Fitting a helical minibinder to a response regulator receiver protein

The binder covered a helix and neighbouring loops on a response regulator receiver protein from Methanomicrobiaceae, a surface where hydrophobic side chains sit among charged ones. Every structure and binding outcome here was computed, and none was measured.

Target sequence: MSGDVERSADDPVKILIVEDDAIIAMDMEQVLNGKGYKVVGRVDRGEKALDAVEEKKPDIVLMDINIKGSLNGIDVAKMLLNDIHIKVIYVTAYSDVNMKEKAFETEPVGYLIKPVRETELIDMIRQATGGDS

Starting binder, an 89-residue minibinder that met the target with two helices: DKQRRIQRLIIRYRQFRDEFYEFIYRDIRAFYRRFDRRYKRAKSPEERRRIFEERQRAFQKFRNRYRKRYYRYLERLQFRYYEIRESRR

Computed backbone of the complex, before any changes:
Amino acid sequence: MSGDVERSADDPVKILIVEDDAIIAMDMEQVLNGKGYKVVGRVDRGEKALDAVEEKKPDIVLMDINIKGSLNGIDVAKMLLNDIHIKVIYVTAYSDVNMKEKAFETEPVGYLIKPVRETELIDMIRQATGGDS
Amino acid sequence: DKQRRIQRLIIRYRQFRDEFYEFIYRDIRAFYRRFDRRYKRAKSPEERRRIFEERQRAFQKFRNRYRKRYYRYLERLQFRYYEIRESRR
Repeated sequence: MSGDVERSADDPVKILIVEDDAIIAMDMEQVLNGKGYKVVGRVDRGEKALDAVEEKKPDIVLMDINIKGSLNGIDVAKMLLNDIHIKVIYVTAYSDVNMKEKAFETEPVGYLIKPVRETELIDMIRQATGGDS
Repeated sequence: DKQRRIQRLIIRYRQFRDEFYEFIYRDIRAFYRRFDRRYKRAKSPEERRRIFEERQRAFQKFRNRYRKRYYRYLERLQFRYYEIRESRR
């Protein structure tokens, strides 16, 4: 498929990272910034994720399910369902069938199991932004 | 300084996630190959179902082993990160 959509450096794809492990979050940020994406924030809890989405208006949210606070990543994704411009890719250490089924009720564009290789992360984001603007 | 020490942890995590994936990939391929051969040789639907059930149980044990290893590594990494953050240098 020749559906790779390149955005200019003037309007990079904006990514919010929702991850409570700081080293994992910083690794993802370095990888994504190095590939021409713009990481607009890193948050470690659900309440802050909702605030950051409203403030930063990301195109993509990389969403861990197990995060700090009273809202987990699936709860946050449910609250984002009404915003058709935001795409959720789950990036989670592990999930059983029940957790995965609950996650898919939020209609994510991707579901990645940690540890995630750099190429897997980049390919998923390209697929999520391919053919869409 | 703290910034350099944290960067080294990020690089070590990066190496772990890349190596962990190659280790899992090798083991997953061998695991499926064993059951695939048995499944293809099965002579009845009952035998295929039994082989599938064995595969499911063995896969759960496989997943649990790698999940524990991943979580143990993350715990050690988080502890080192905390130590660096709390240091004065």

The first mutant combined Y21A and I24M and was predicted to bind better than the start. On the binder's first helix, the small Ala21 still touched target Arg117, and Met24 just reached target Pro115. Binder Tyr25 also settled against target Arg117 and hydrogen-bonded to Glu120, perhaps using room the old ring had left. This became the running best.

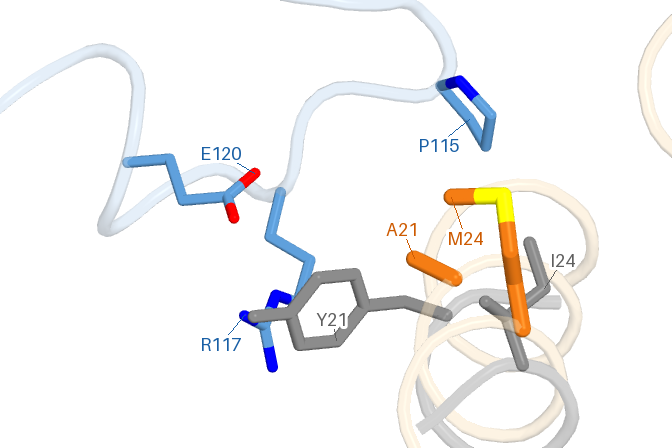
Y21A and I24M near target Pro115, Arg117 and Glu120, with old side chains gray, new ones orange and target residues blue. Each close-up shows one of several predicted models, with close polar atoms joined by dashes; the text follows the consensus of the predictions, so the two can differ.

Y70K with L74H, on the second helix, came out far worse in the prediction. Binder Tyr70 had lain against target Lys114 and Pro115, whereas lysine kept only Lys114, a like charge. Binder His74 still met target Ile24, but binder Tyr71 lost target Ala93. More polar side chains probably suited this patch poorly.

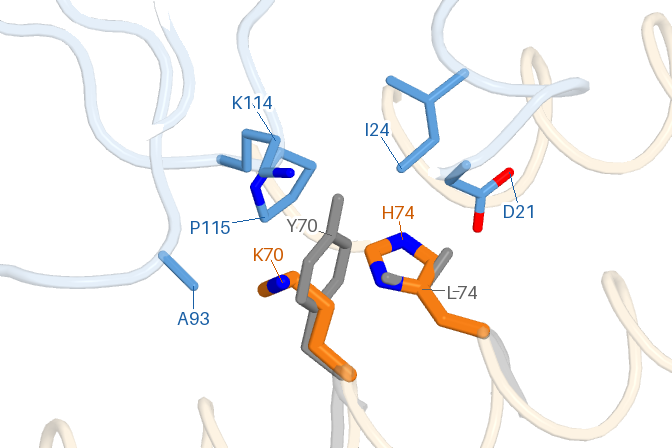
Y70K and L74H with target Ile24, Ala93, Lys114 and Pro115.

Think of R17H with Y81F as a large predicted downgrade. Binder Arg17 had formed a salt bridge with target Asp27, and binder Tyr81 had rested on target Ala22, Ile23 and Met26. The mutant could not be placed reliably. Histidine, shorter and mostly neutral, may have been a poor substitute for the arginine.

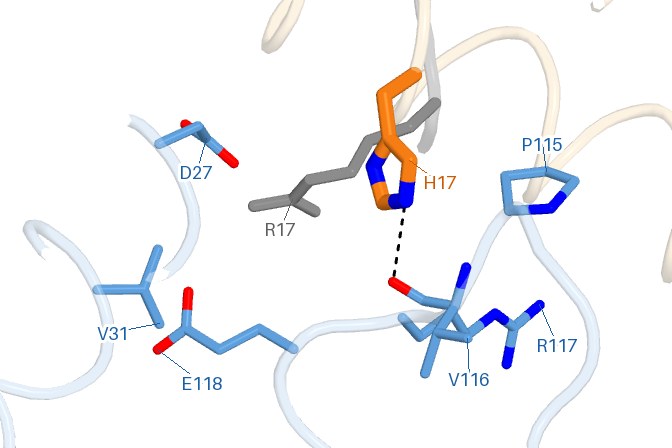
R17H near target Asp27, Pro115 and Val116.

Against the running best, I10L with Y70L was predicted to bind worse. Binder Ile10 had touched target Ile23, Met26, Asp27 and Gln30. Leucine kept only Met26 and Asp27, and binder Gln7 lost its hydrogen bond to target Gln30. Binder Leu70 retained the tyrosine's partners, which hinted at trouble around position 10.

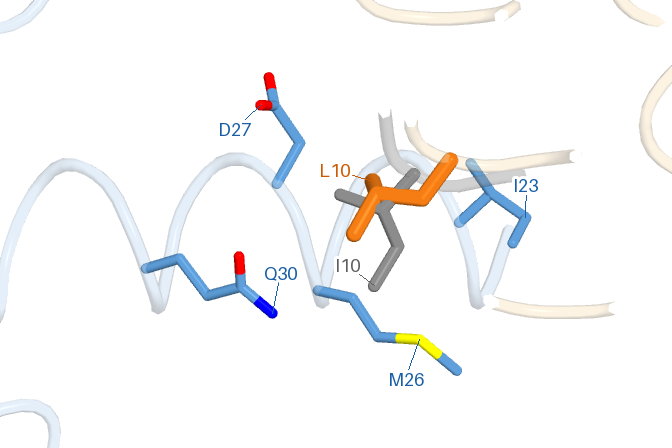
I10L against target Ile23, Met26, Asp27 and Gln30.

The I10V and D18N mutant was expected to bind about the same. Binder Val10, branched near the backbone like isoleucine, held target Ile23, Met26 and Asp27 while letting go of Gln30. Binder Asn18 gave up only faint contact with target Arg117 and Glu118. Neither edit was kept.

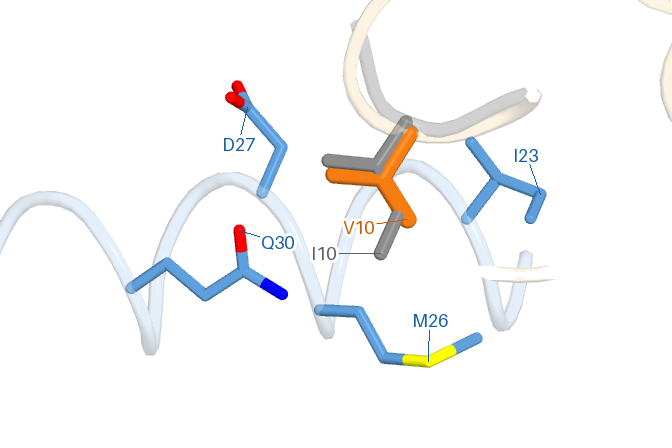
I10V against target Ile23, Met26, Asp27 and Gln30.

R17I with Y81M was a steep step down in predicted binding, and no dependable complex emerged. Isoleucine could not form binder Arg17's salt bridge to target Asp27, and methionine removed the ring beside target Ile23. Since both positions had again changed together, the blame could not be divided.

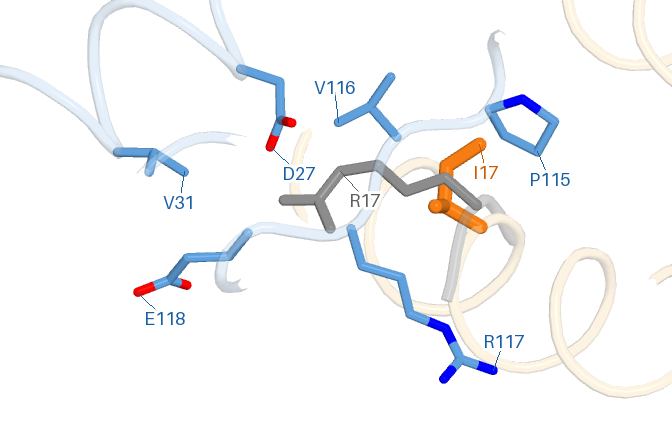
R17I near target Asp27, Pro115 and Val116.

Y13R with F20L was computed to be far worse than the running best. Binder Tyr13 had covered target Ile23, Ile24 and Asp27, and binder Phe20 had touched target Pro115. The mutant's placement was too uncertain to read, though a flexible, charged arginine seemed a poor cover for two isoleucines.

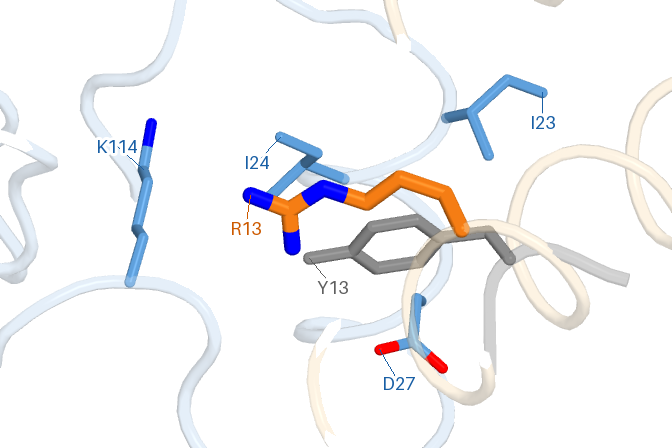
Y13R laid onto the earlier design's pose, with target Ile23, Ile24, Asp27 and Lys114.

Paired with Q78N, F20L was predicted to bind better. Binder Gln78 had only grazed target Asp21 in the running best, but the shorter asparagine hydrogen-bonded to it, and binder Leu74 moved against it too. Binder Leu20 kept target Pro115, although some packing on target Ile23 was lost. Both edits were carried forward, and the result pointed to Y13R as the previous mutant's likely problem.

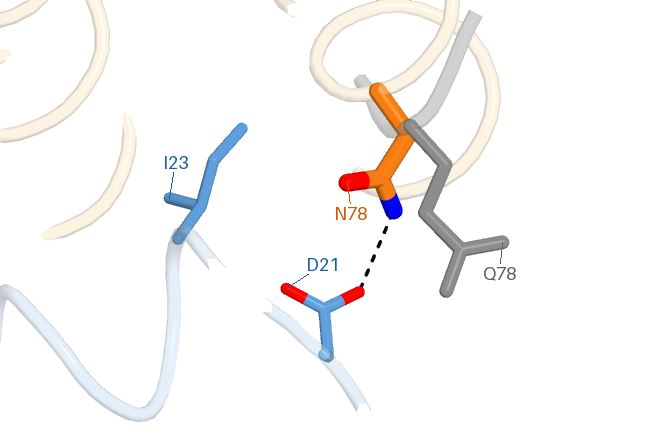
Q78N beside target Asp21 and Ile23.

Y13H with D18Q amounted to a neutral change in predicted binding. Binder His13 kept a ring on target Ile23 and Ile24 and added a hydrogen bond to Asp27, while binder Gln18 bonded to the backbone of target Glu118. Such bonds may only have replaced bonds to water. The running best stood.

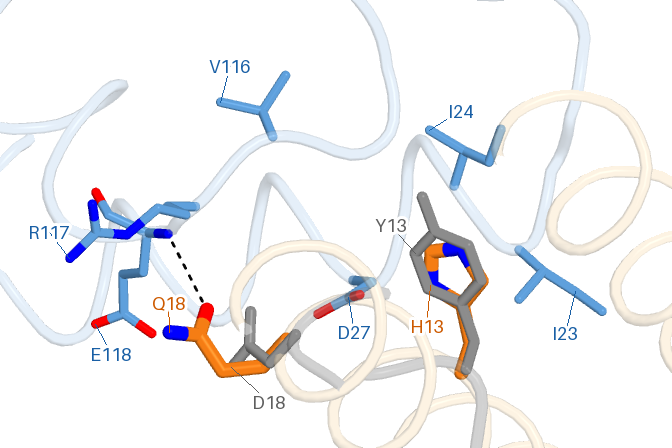
Y13H and D18Q with target Ile23, Ile24, Asp27 and Glu118.

Y13H with Y71Q was also computed to be roughly equivalent, and was set aside. Binder His13 made the same contacts again, while binder Gln71 lost the tyrosine's hold on target Ala93. That contact appeared dispensable, at least in this pairing.

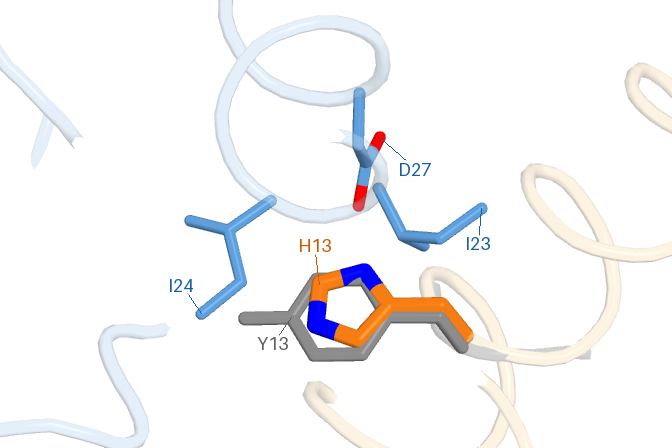
Y13H over target Ile23, Ile24 and Asp27.

The L9K and R67K mutant was expected to bind far worse. Binder Leu9 had no lasting target contact by then, and binder Arg67 had leaned on target Ala93. The mutant found no trustworthy placement, and those sparse contacts did not explain so large a drop.

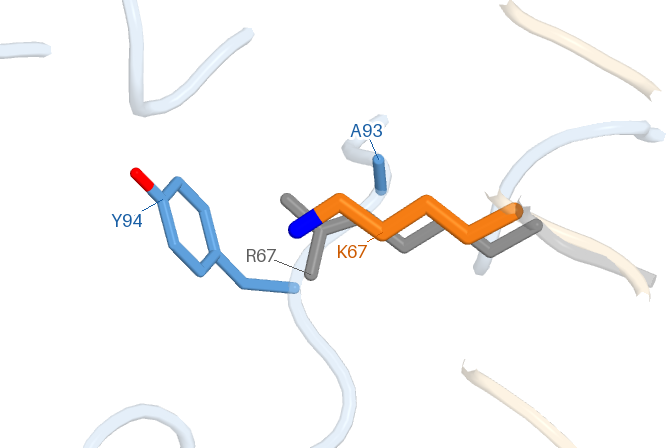
R67K near target Ala93 and Tyr94.

R17M with R67A was a predicted downgrade. Binder Met17 traded the salt bridge with target Asp27 for contact with Pro115, which binder Leu20 lost. Binder Ala67 touched target Tyr94 instead of Ala93. Every mutant lacking binder Arg17 had now fallen behind, suggesting that its charge mattered, although it was never edited alone.

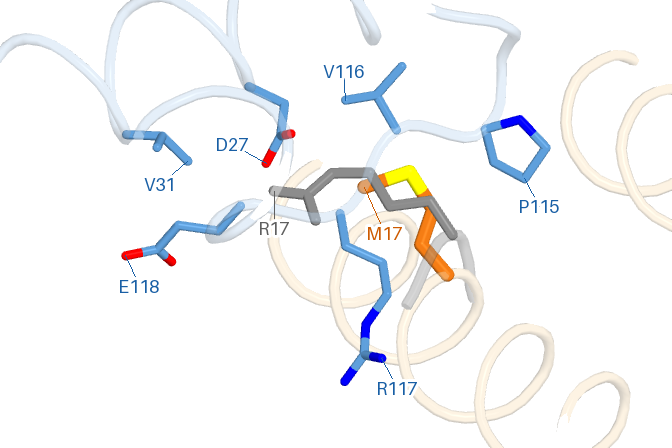
R17M near target Asp27 and Pro115.

Relative to the running best, Y71R with L74E was worse in the model. Binder Arg71 still touched target Ala93. Binder Glu74 stayed on target Ile24 and gained a salt bridge to Lys114, but sat close to the target's acidic Glu19 and Asp21, and binder Asn78 lost its bond to Asp21. Repulsion probably outweighed the new bridge.

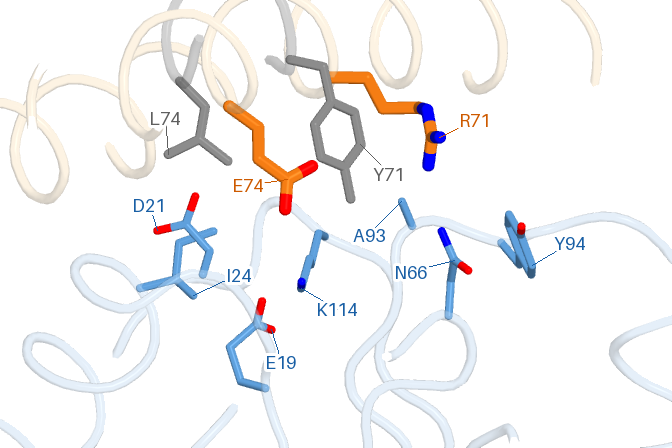
L74E and Y71R with target Glu19, Asp21, Ile24, Ala93 and Lys114.

The R26A and R63Y mutant was predicted to bind better. Binder position 26 had no stable target contact before or after. On the second helix, binder Arg63 had touched only target Ile113, whereas tyrosine spread across Ala93, Ser95 and Ile113 and hydrogen-bonded to the backbone of Lys114. Binder Gln56 and Phe59 also reached target Val97 and Ser95, respectively. The wider footprint was a plausible cause, and both edits joined the running best.

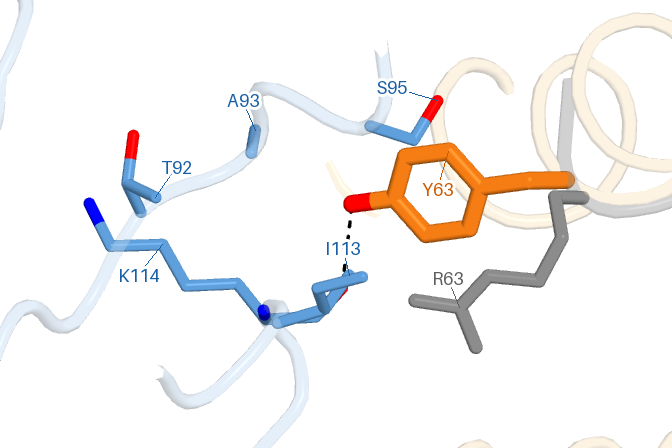
R63Y among target Ala93, Ser95, Ile113 and Lys114.

Think of D18Q with E22D as neutral for predicted binding. Binder Gln18 again found the backbone of target Glu118, and binder Asp22 turned a glancing contact with target Arg117 into a salt bridge. Polar contacts at this edge seemed to add little, and the edits were dropped.

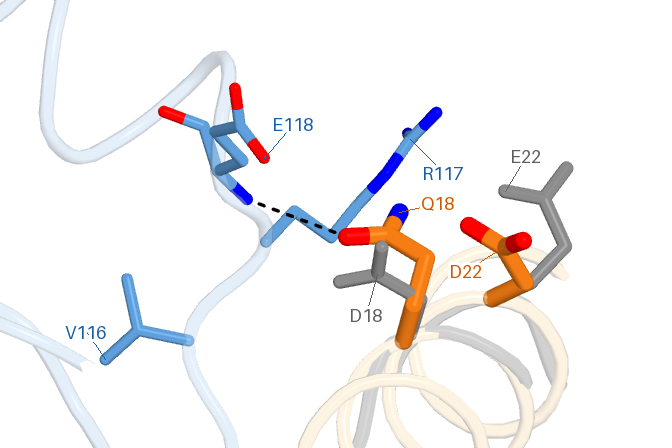
D18Q and E22D beside target Val116, Arg117 and Glu118.

Y25N with R67I was computed to match the running best, more or less, and was not adopted. Binder Asn25 hydrogen-bonded to target Glu120, which the tyrosine had by then only brushed. Binder Ile67 kept target Ala93 and added Lys114, while binder Phe59 lost target Ser95. Position 67 apparently did not need a charge.

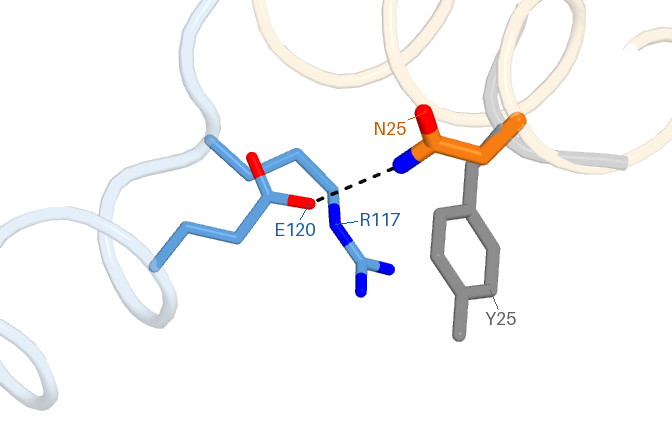
Y25N beside target Arg117 and Glu120.

The best design overall carried F20L, Y21A, I24M, R26A, R63Y and Q78N. It was predicted to bind far better than the start, with a confidently modelled interface.

Final binder: DKQRRIQRLIIRYRQFRDELAEFMYADIRAFYRRFDRRYKRAKSPEERRRIFEERQRAFQKFYNRYRKRYYRYLERLNFRYYEIRESRR

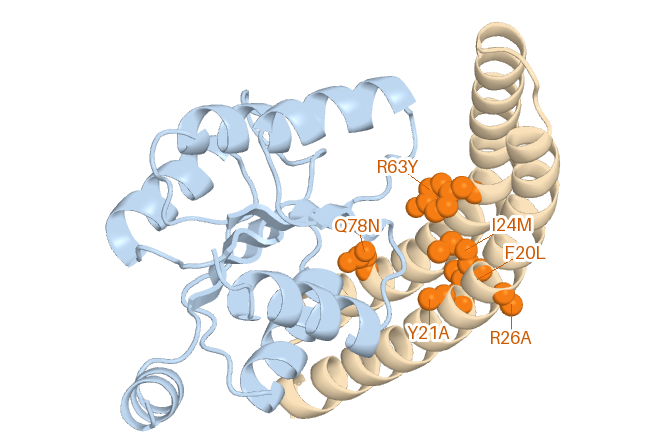
The final complex, with the target pale blue, the binder pale orange and side chains that differ from the start as orange spheres.

Edits came in pairs, so preferences at single positions remained inferences. Along the target's helix, the predictions favored binder Arg17 paired with target Asp27, which binder Arg14 also bridged. They favored isoleucine or valine at binder position 10 and a tyrosine or histidine ring at 13, with Tyr81 retained over target Ala22, Ile23 and Met26.

Across the loops, they favored binder Leu20, Ala21 and Met24 around target Pro115, binder Tyr70 on target Lys114 and Pro115, and binder Tyr63 against target Ala93, Ser95 and Ile113. Near target Asp21, they preferred a hydrophobic leucine at binder position 74 and a short hydrogen-bonding asparagine at 78.

Extra polar contacts around target Arg117 and Glu118 brought no clear predicted gain. The changes the predictions argued against were removing binder Arg17, putting arginine at 13 or lysine at 70, and making 74 polar, including with an acid that would face the target's own acids.